# Editing a minibinder against an Acidobacteriota CoA-binding protein

The target was a CoA-binding protein from Acidobacteriota.

Target sequence: MTSKPTKAAVDDFLAQDVLALAGASRGGKKFGSVILRELLGKGYRVHPLHPEATELEGRTAYRALADLPEPVGGLVLVVPKPQAAALVGEAAKAGIARVWLQQGAESPEAEALAKEKGLAYVGGECLLMFLRDTGFLHRAHRWVNGVFGRLPA

Starting minibinder: SPSPEELERVRRFIEMARELYPAERVDEFVRRLENATPEQLELILAALAYMFYVYENDDDEGEPWAGEDERNMFALYLFDLFMRILA

In silico complex, binder last:
Amino acid sequence: MTSKPTKAAVDDFLAQDVLALAGASRGGKKFGSVILRELLGKGYRVHPLHPEATELEGRTAYRALADLPEPVGGLVLVVPKPQAAALVGEAAKAGIARVWLQQGAESPEAEALAKEKGLAYVGGECLLMFLRDTGFLHRAHRWVNGVFGRLPA
Amino acid sequence: SPSPEELERVRRFIEMARELYPAERVDEFVRRLENATPEQLELILAALAYMFYVYENDDDEGEPWAGEDERNMFALYLFDLFMRILA
């Protein structure tokens, strides 16, 4: 069981302008891609990390944190728990000071590693719930209409 | 009233939520859902249709991070969203 993050840690992470994100998909339909699009729509500069893709959501994607084109203030992890924990270690090696483990990606292992390496850790919270009001009721409706509006009649 | 297919998606979602949240939290969701307005219910059913469509008909195959953990992250997001809708 991981500890609940403080409001200060959440606010500090979300105040960073440049982020990296692992978990967006090439098909663009999975949850990591949803989070990436929401962050981009809010004006964040986000560099996707992906082991194979070279571009995601119109942004150059990178295979390793060492390949990022500029320093980032934080790493968002929307990947399975073992991969999230491993990427906390990679963040430390890359000098990335902050990690956000999306709700469902957090683990005691990842939290302990972040603490050991001196990283600011946010885990067990959904990043989207802390972004300013995005009209979530209309968004849910739009998702369904968008999908069914694109299907043949 | 919801179709049999819509009711099945709600049942499956509650089952997923019981694996991810304390029982008291899920029981609260069920109670709120039982008292939902037609407008609130429509939005919830629409969001569930989307989630299950993506994960049942999606061919985002070969993605290195696809799987149960990633689906569960989406389900957790929807649960929190629904609790806000039903507040």
């Amino acid at each position: 069981m991981t500890s609940k993050p403080t409001k200060a840690a959440v606010d500090d992470f979300l105040a960073q302008d440049v982020l990296a994100l692992a978990g967006a998909s090439r098909g663009g339909k999975k949850f990591g891609s949803v989070i990436l699009r929401e962050l981009l729509g809010k004006g964040y500069r986000v560099h996707p990390l992906h082991p194979e893709a070279t571009e995601l959501e119109g942004r150059t994607a990178y295979r390793a944190l060492a390949d990022l084109p500029e320093p980032v203030g934080g790493l968002v992890l929307v990947v399975p728990k073992p991969q999230a924990a491993a990427l906390v270690g990679e963040a430390a090696k890359a000098g990335i000071a902050r990690v956000w483990l999306q709700q469902g990606a957090e683990s005691p292992e990842a939290e302990a590693l972040a603490k050991e390496k001196g990283l600011a850790y946010v885990g067990g919270e959904c990043l989207l719930m802390f972004l300013r009001d995005t009209g979530f009721l209309h968004r849910a409706h739009r998702w369904v209409n968008g999908v069914f509006g694109r299907l043949p009649a | 009233s919801p179709s049999p297919e819509e009711l099945e998606r709600v049942r499956r979602f509650i089952e997923m939520a019981r694996e991810l949240y304390p029982a008291e939290r899920v029981d609260e969701f069920v109670r709120r859902l039982e008292n939902a307005t037609p407008e609130q219910l429509e939005l919830i059913l629409a969001a569930l249709a989307y989630m299950f469509y993506v994960y049942e008909n999606d061919d985002d195959e070969g993605e290195p991070w696809a799987g149960e953990d990633e689906r569960n992250m989406f389900a957790l997001y929807l649960f929190d969203l629904f609790m806000r809708i039903l507040a």

All structures here were modelled, so every effect on binding is a prediction rather than a measurement.

## Helix 4 and the loop at position 21

F74I, in the binder's helix 4, scored below the starting design, which served as the reference (the best design so far). Phe74 had rested against the target's Phe31 and Trp143, whereas isoleucine reached only Phe31. The binder's Val54 and Tyr55 also came away from target Lys29 and Lys30. A short, branched side chain probably filled this aromatic patch less well.

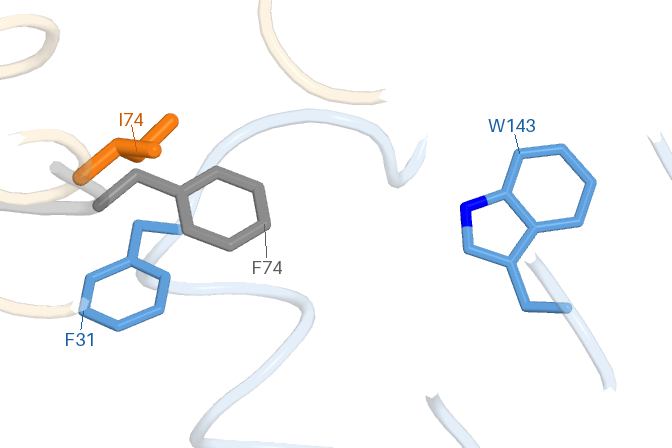
F74I beside target Phe31 and Trp143, with the old side chain in gray, the new one in orange and target residues in blue. Throughout, dashed lines are the polar contacts of just the one model drawn; the description keeps to bonds found in a majority of the models.

Y21T, in a binder loop, was expected to reduce affinity. Tyr21 had hydrogen-bonded to target Gln103, while threonine, presumably too short despite its hydroxyl, found no lasting partner. The binder also shifted on the target, rearranging helix 3 contacts, so the lost bond may not be the whole cause.

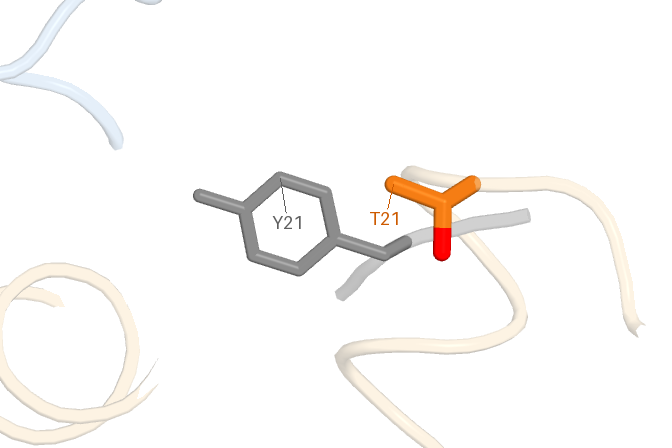
Y21T, with the old binder superimposed on the new pose and no target residue near enough to draw.

The D69W variant, in helix 4, scored below the reference. Asp69 had sat against target Pro80 and hydrogen-bonded to the backbone of Lys81. Tryptophan spread over target Val78, Val79 and Pro80 but gave up that bond, and the binder's Met73 lost touch with target Val79 and Ala105. The added nonpolar surface apparently did not repay these losses.

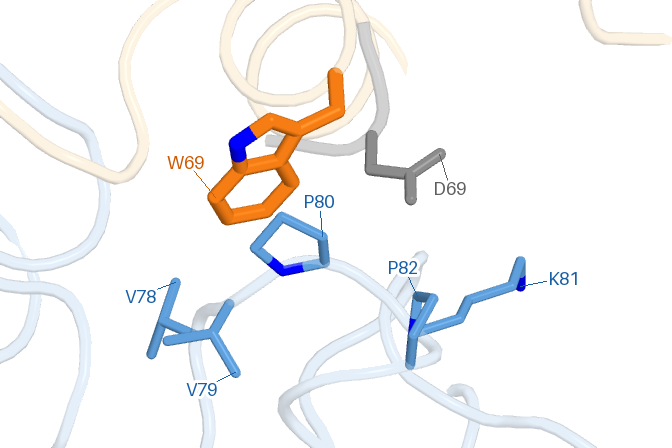
D69W along the target stretch from Val78 to Pro82.

Y77M, further along helix 4, left predicted affinity about unchanged, and Tyr77 stayed. Methionine kept the tyrosine's contacts with target Phe31, Cys126 and Met129 but missed Leu128 and Trp143. Meanwhile the binder's Tyr50 and Tyr53 picked up target Leu151. A flexible hydrophobic chain may suffice here, or the gains elsewhere may have offset the loss.

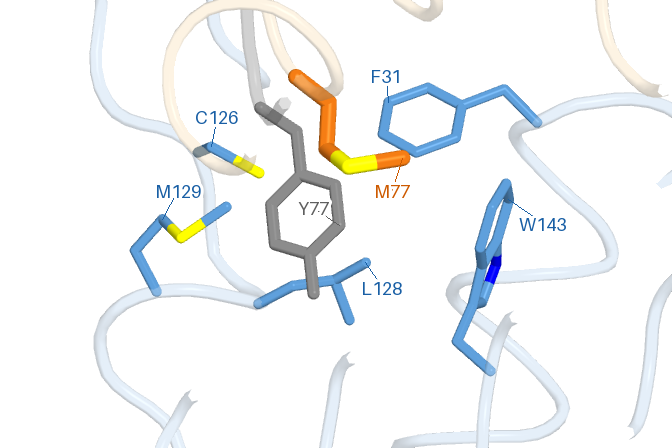
Y77M among target Phe31, Cys126, Leu128, Met129 and Trp143.

## The loop between helices 3 and 4

D60E was expected to enhance affinity, and this variant became the reference. Asp60 had only leaned on target Lys30. Longer by one methylene, glutamate hydrogen-bonded to target Ser25 and the backbone of Gly27, Gly28 and Lys29, while the binder's Asp59 gained a salt bridge to Lys29. Glutamate seemed to fit this glycine- and lysine-rich loop better than aspartate, although the new bonds were not necessarily the reason for the gain.

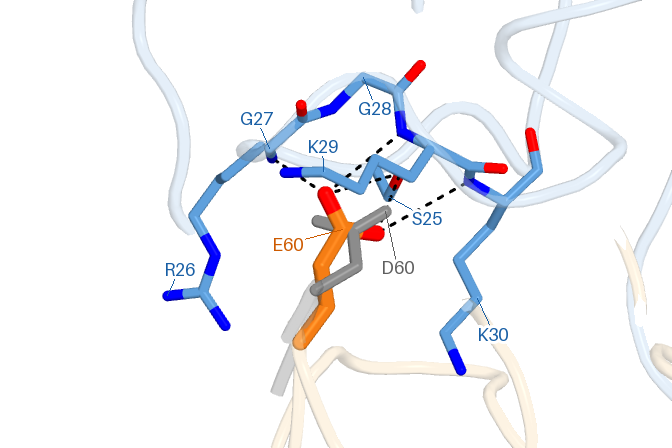
D60E at the target loop from Ser25 to Lys30.

With E63Q, the design scored below the new reference. Glutamine preserved the contact with target Ser25 and the hydrogen bond to His50, but lost both the salt bridge to Arg26 and the bond to its backbone. The binder's Gly62 also let go of Arg26. Since glutamate and glutamine are nearly the same size, the missing charge was the likely cause.

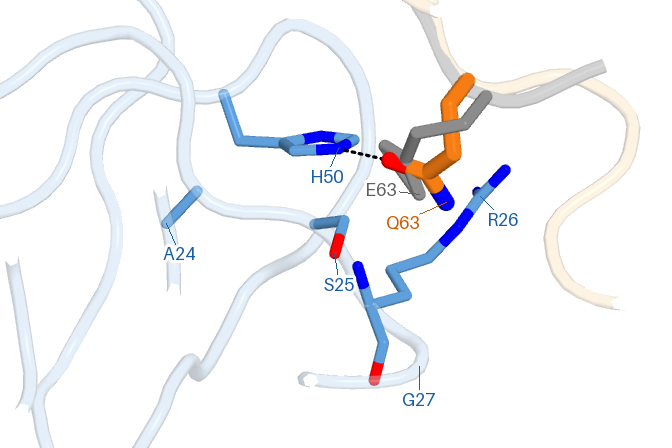
E63Q near target Ser25, Arg26 and His50.

W65Y scored about level with the reference and was not adopted. Like tryptophan, tyrosine lay against target Ala22, Gly23, Pro51, Val79 and Gln83, though it no longer reached Leu49, His50 or Pro80. A smaller aromatic ring apparently covered enough of this pocket.

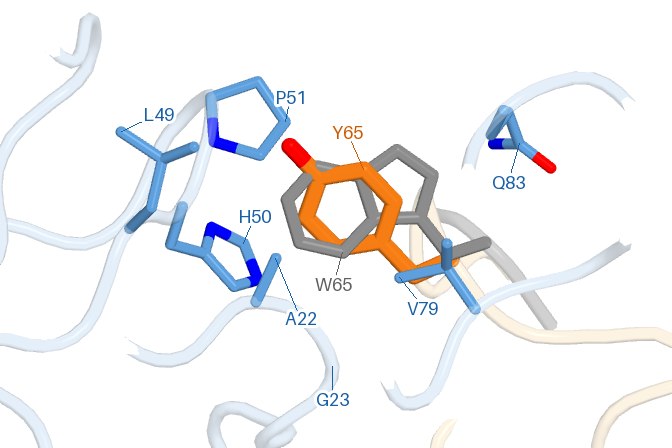
W65Y with target Ala22, Gly23, Leu49, His50, Pro51, Val79 and Gln83.

## The binding face of helix 4

F74H lowered predicted affinity. Histidine, like isoleucine earlier, stayed on target Phe31 but lost Trp143. Keeping a ring was therefore not enough, and the two edits together suggested that this site preferred the size and nonpolar character of phenylalanine.

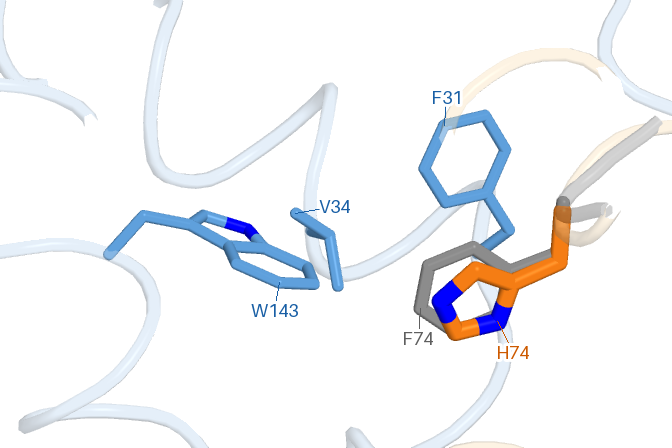
F74H next to target Phe31, Val34 and Trp143.

D69F scored below the reference. Phenylalanine behaved much as tryptophan had, covering target Val78 through Pro80 while forfeiting the bond to the Lys81 backbone. The binder's Tyr50 and Tyr55 also lost hydrogen bonds to the target backbone at Lys29 and Phe31, respectively. Both aromatic edits pointed to a preference for a small hydrogen-bond acceptor here.

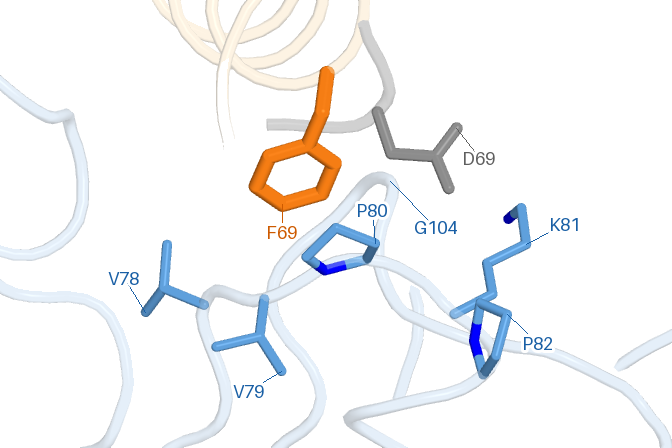
D69F beside target Val78 through Pro82 and Gly104.

The L76V variant was expected to bind more weakly than the reference. Leucine and valine both touched target Gln103, and nothing changed elsewhere, so the contacts did not explain the result. Valine's lower tendency to form helices was one possible cause.

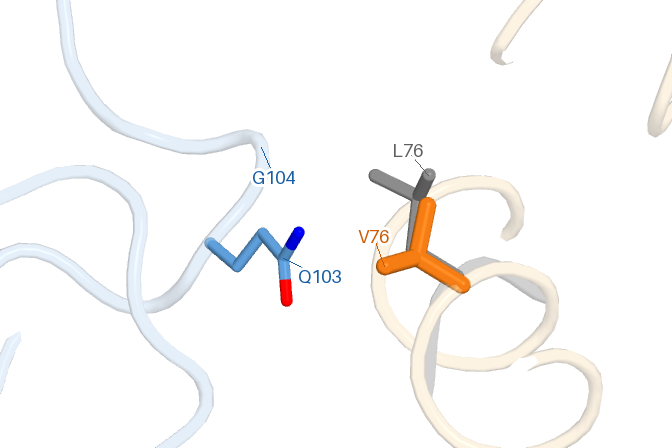
L76V near target Gln103 and Gly104.

## Helix 3 and the adjoining loop

Y53F, in helix 3, made little difference to predicted affinity, so the reference stood. Tyr53 had lain against target Leu151 and Pro152, whereas phenylalanine met Phe148. The binder's Pro64 and Ala66 gained contacts as Trp65 shed some. The hydroxyl at this position appeared dispensable.

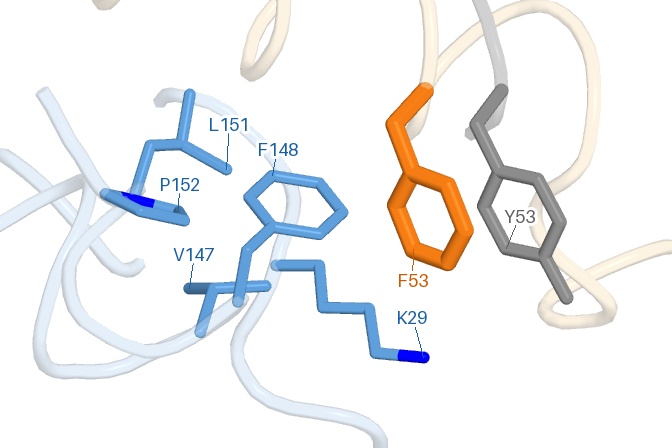
Y53F with target Lys29, Val147, Phe148, Leu151 and Pro152.

E60N scored on a par with the reference, and Glu60 was retained. Asparagine lost the glutamate's hydrogen bonds and only grazed target Lys30. The binder's Asp59 lost its salt bridge too, but Glu70 formed one with target Lys30, and Asp69 settled against target Lys81. These gains may have compensated. Either way, the Glu60 network was replaceable, and reach alone could not explain why aspartate had fared worse.

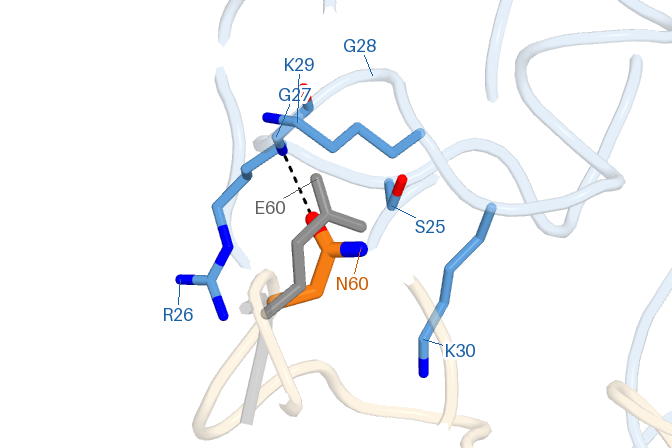
E60N alongside target residues Ser25 to Lys30.

V54A, in helix 3, scored above the reference and was carried forward together with D60E. Alanine kept the valine's contact with target Lys29 and added a hydrogen bond from its own backbone to Lys30. Earlier in the helix, the binder's Glu42 and Ala46 engaged target His141, although Asp59, Glu60 and Gly62 each gave up some contact. Trimming the branched side chain may have let the helix seat more closely, and alanine also favors helical structure.

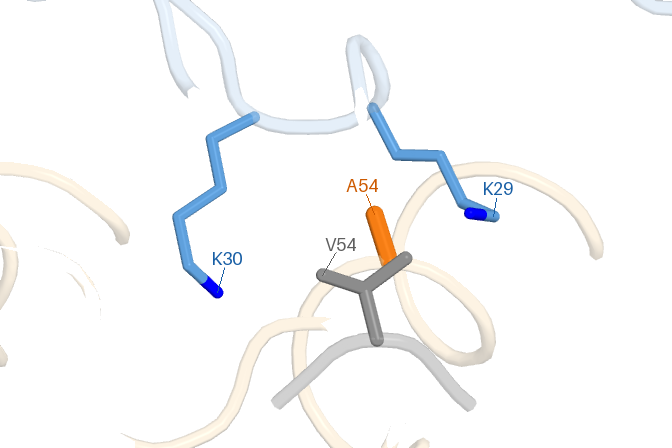
V54A beside target Lys29 and Lys30.

Y50F, a helical turn away, was expected to reduce affinity sharply. In the new reference, Tyr50 lay among target Lys29, Val34, Phe136, Ala140 and Trp143 and hydrogen-bonded to Arg37. The variant could not be placed reliably on the target, so its contacts were unknown. Because only the hydroxyl was removed, losing the Arg37 bond was a plausible explanation.

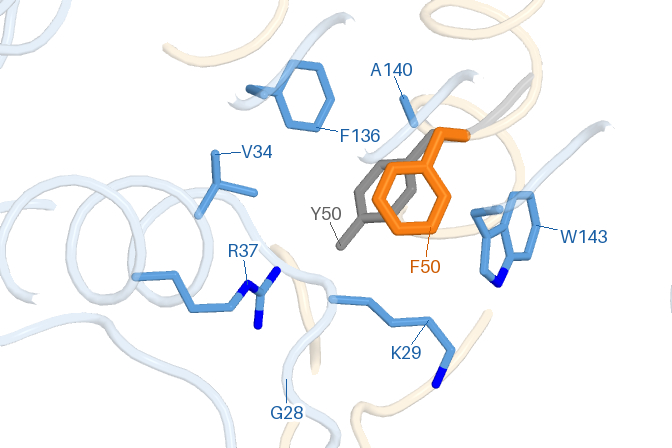
Y50F overlaid on the earlier design's pose, with target Lys29, Val34, Arg37, Phe136, Ala140 and Trp143.

## Glutamates facing the target's Ser25 to Phe31 stretch

E70D, in helix 4, scored below the reference. Glu70 had contacted target Lys30 and Pro80 and hydrogen-bonded to the Phe31 backbone. Aspartate merely brushed Lys30, Phe31, Gly32 and Val78. With the charge unchanged, the shorter chain probably held its carboxylate too far away to make that bond.

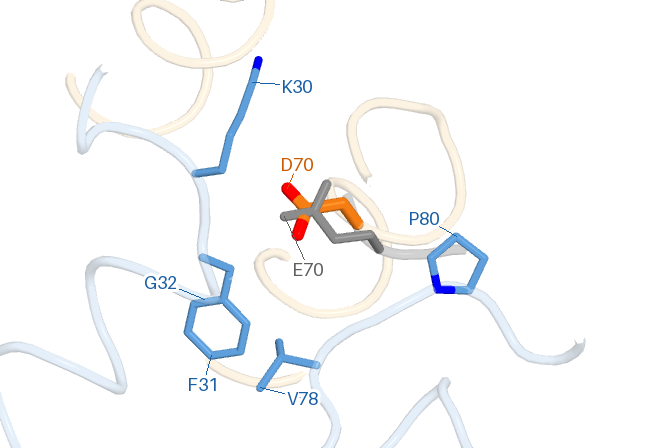
E70D among target Lys30, Phe31, Gly32, Val78 and Pro80.

E63W, in the loop before helix 4, brought a large drop in predicted affinity. Glu63 had bonded to target Arg26 and His50 while touching Ser25 and Lys30. The modelled placement of the variant was too uncertain to assign new contacts. Tryptophan removed the charge, as glutamine had, and its bulk may have disrupted this polar site further.

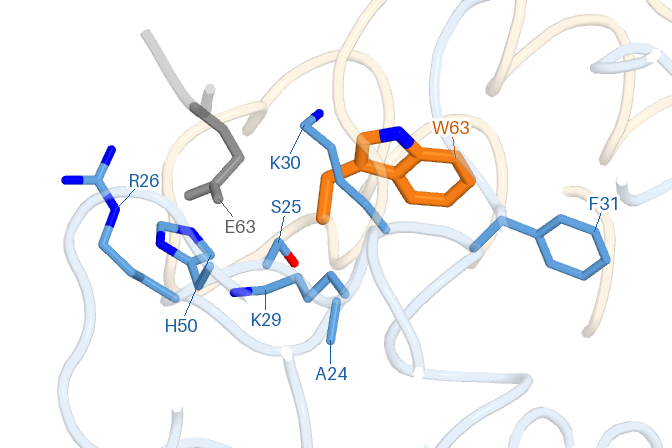
E63W superimposed on the earlier design's pose, near target Ser25, Arg26, Lys30 and His50.

## The whole interface

The best design carried D60E and V54A. It scored far above the start, and its interface was predicted with confidence.

Final sequence: SPSPEELERVRRFIEMARELYPAERVDEFVRRLENATPEQLELILAALAYMFYAYENDDEEGEPWAGEDERNMFALYLFDLFMRILA

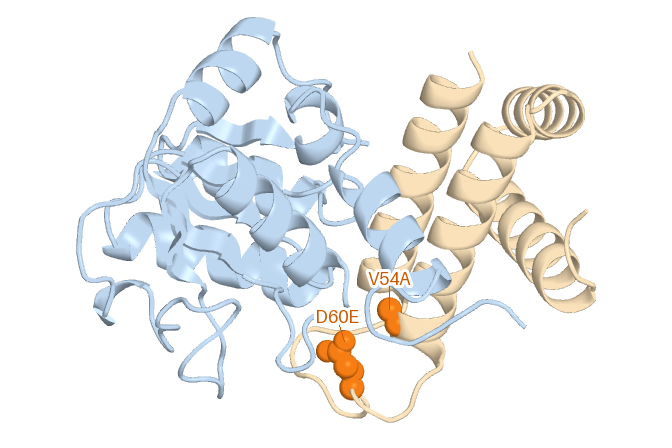
The final complex, with the target in pale blue, the binder in pale orange and the side chains changed by V54A and D60E as orange spheres.

The predictions favored well-placed polar groups on the binder: negatively charged Glu63 at target Arg26, Glu70 long enough to reach the Phe31 backbone, small Asp69 at the Lys81 backbone, and the Tyr50 hydroxyl toward Arg37. Beside target Lys29 and Lys30, they preferred alanine to valine at binder position 54 and glutamate to aspartate at 60, where asparagine did about as well as glutamate.

They also favored large hydrophobic side chains around target Phe31, notably the binder's Phe74, whose other partners in the final model were Val34 and Phe136 rather than Trp143. The binder's Met73 made broad contact there but was never edited. Methionine was tolerated at binder position 77, tyrosine at 65 and phenylalanine at 53.

The predictions argued most strongly against removing the hydroxyl at binder position 50 or putting tryptophan at 63. They also disfavored neutralizing Glu63, placing aromatics at 69, and substituting smaller side chains at 21, 70, 74 or 76.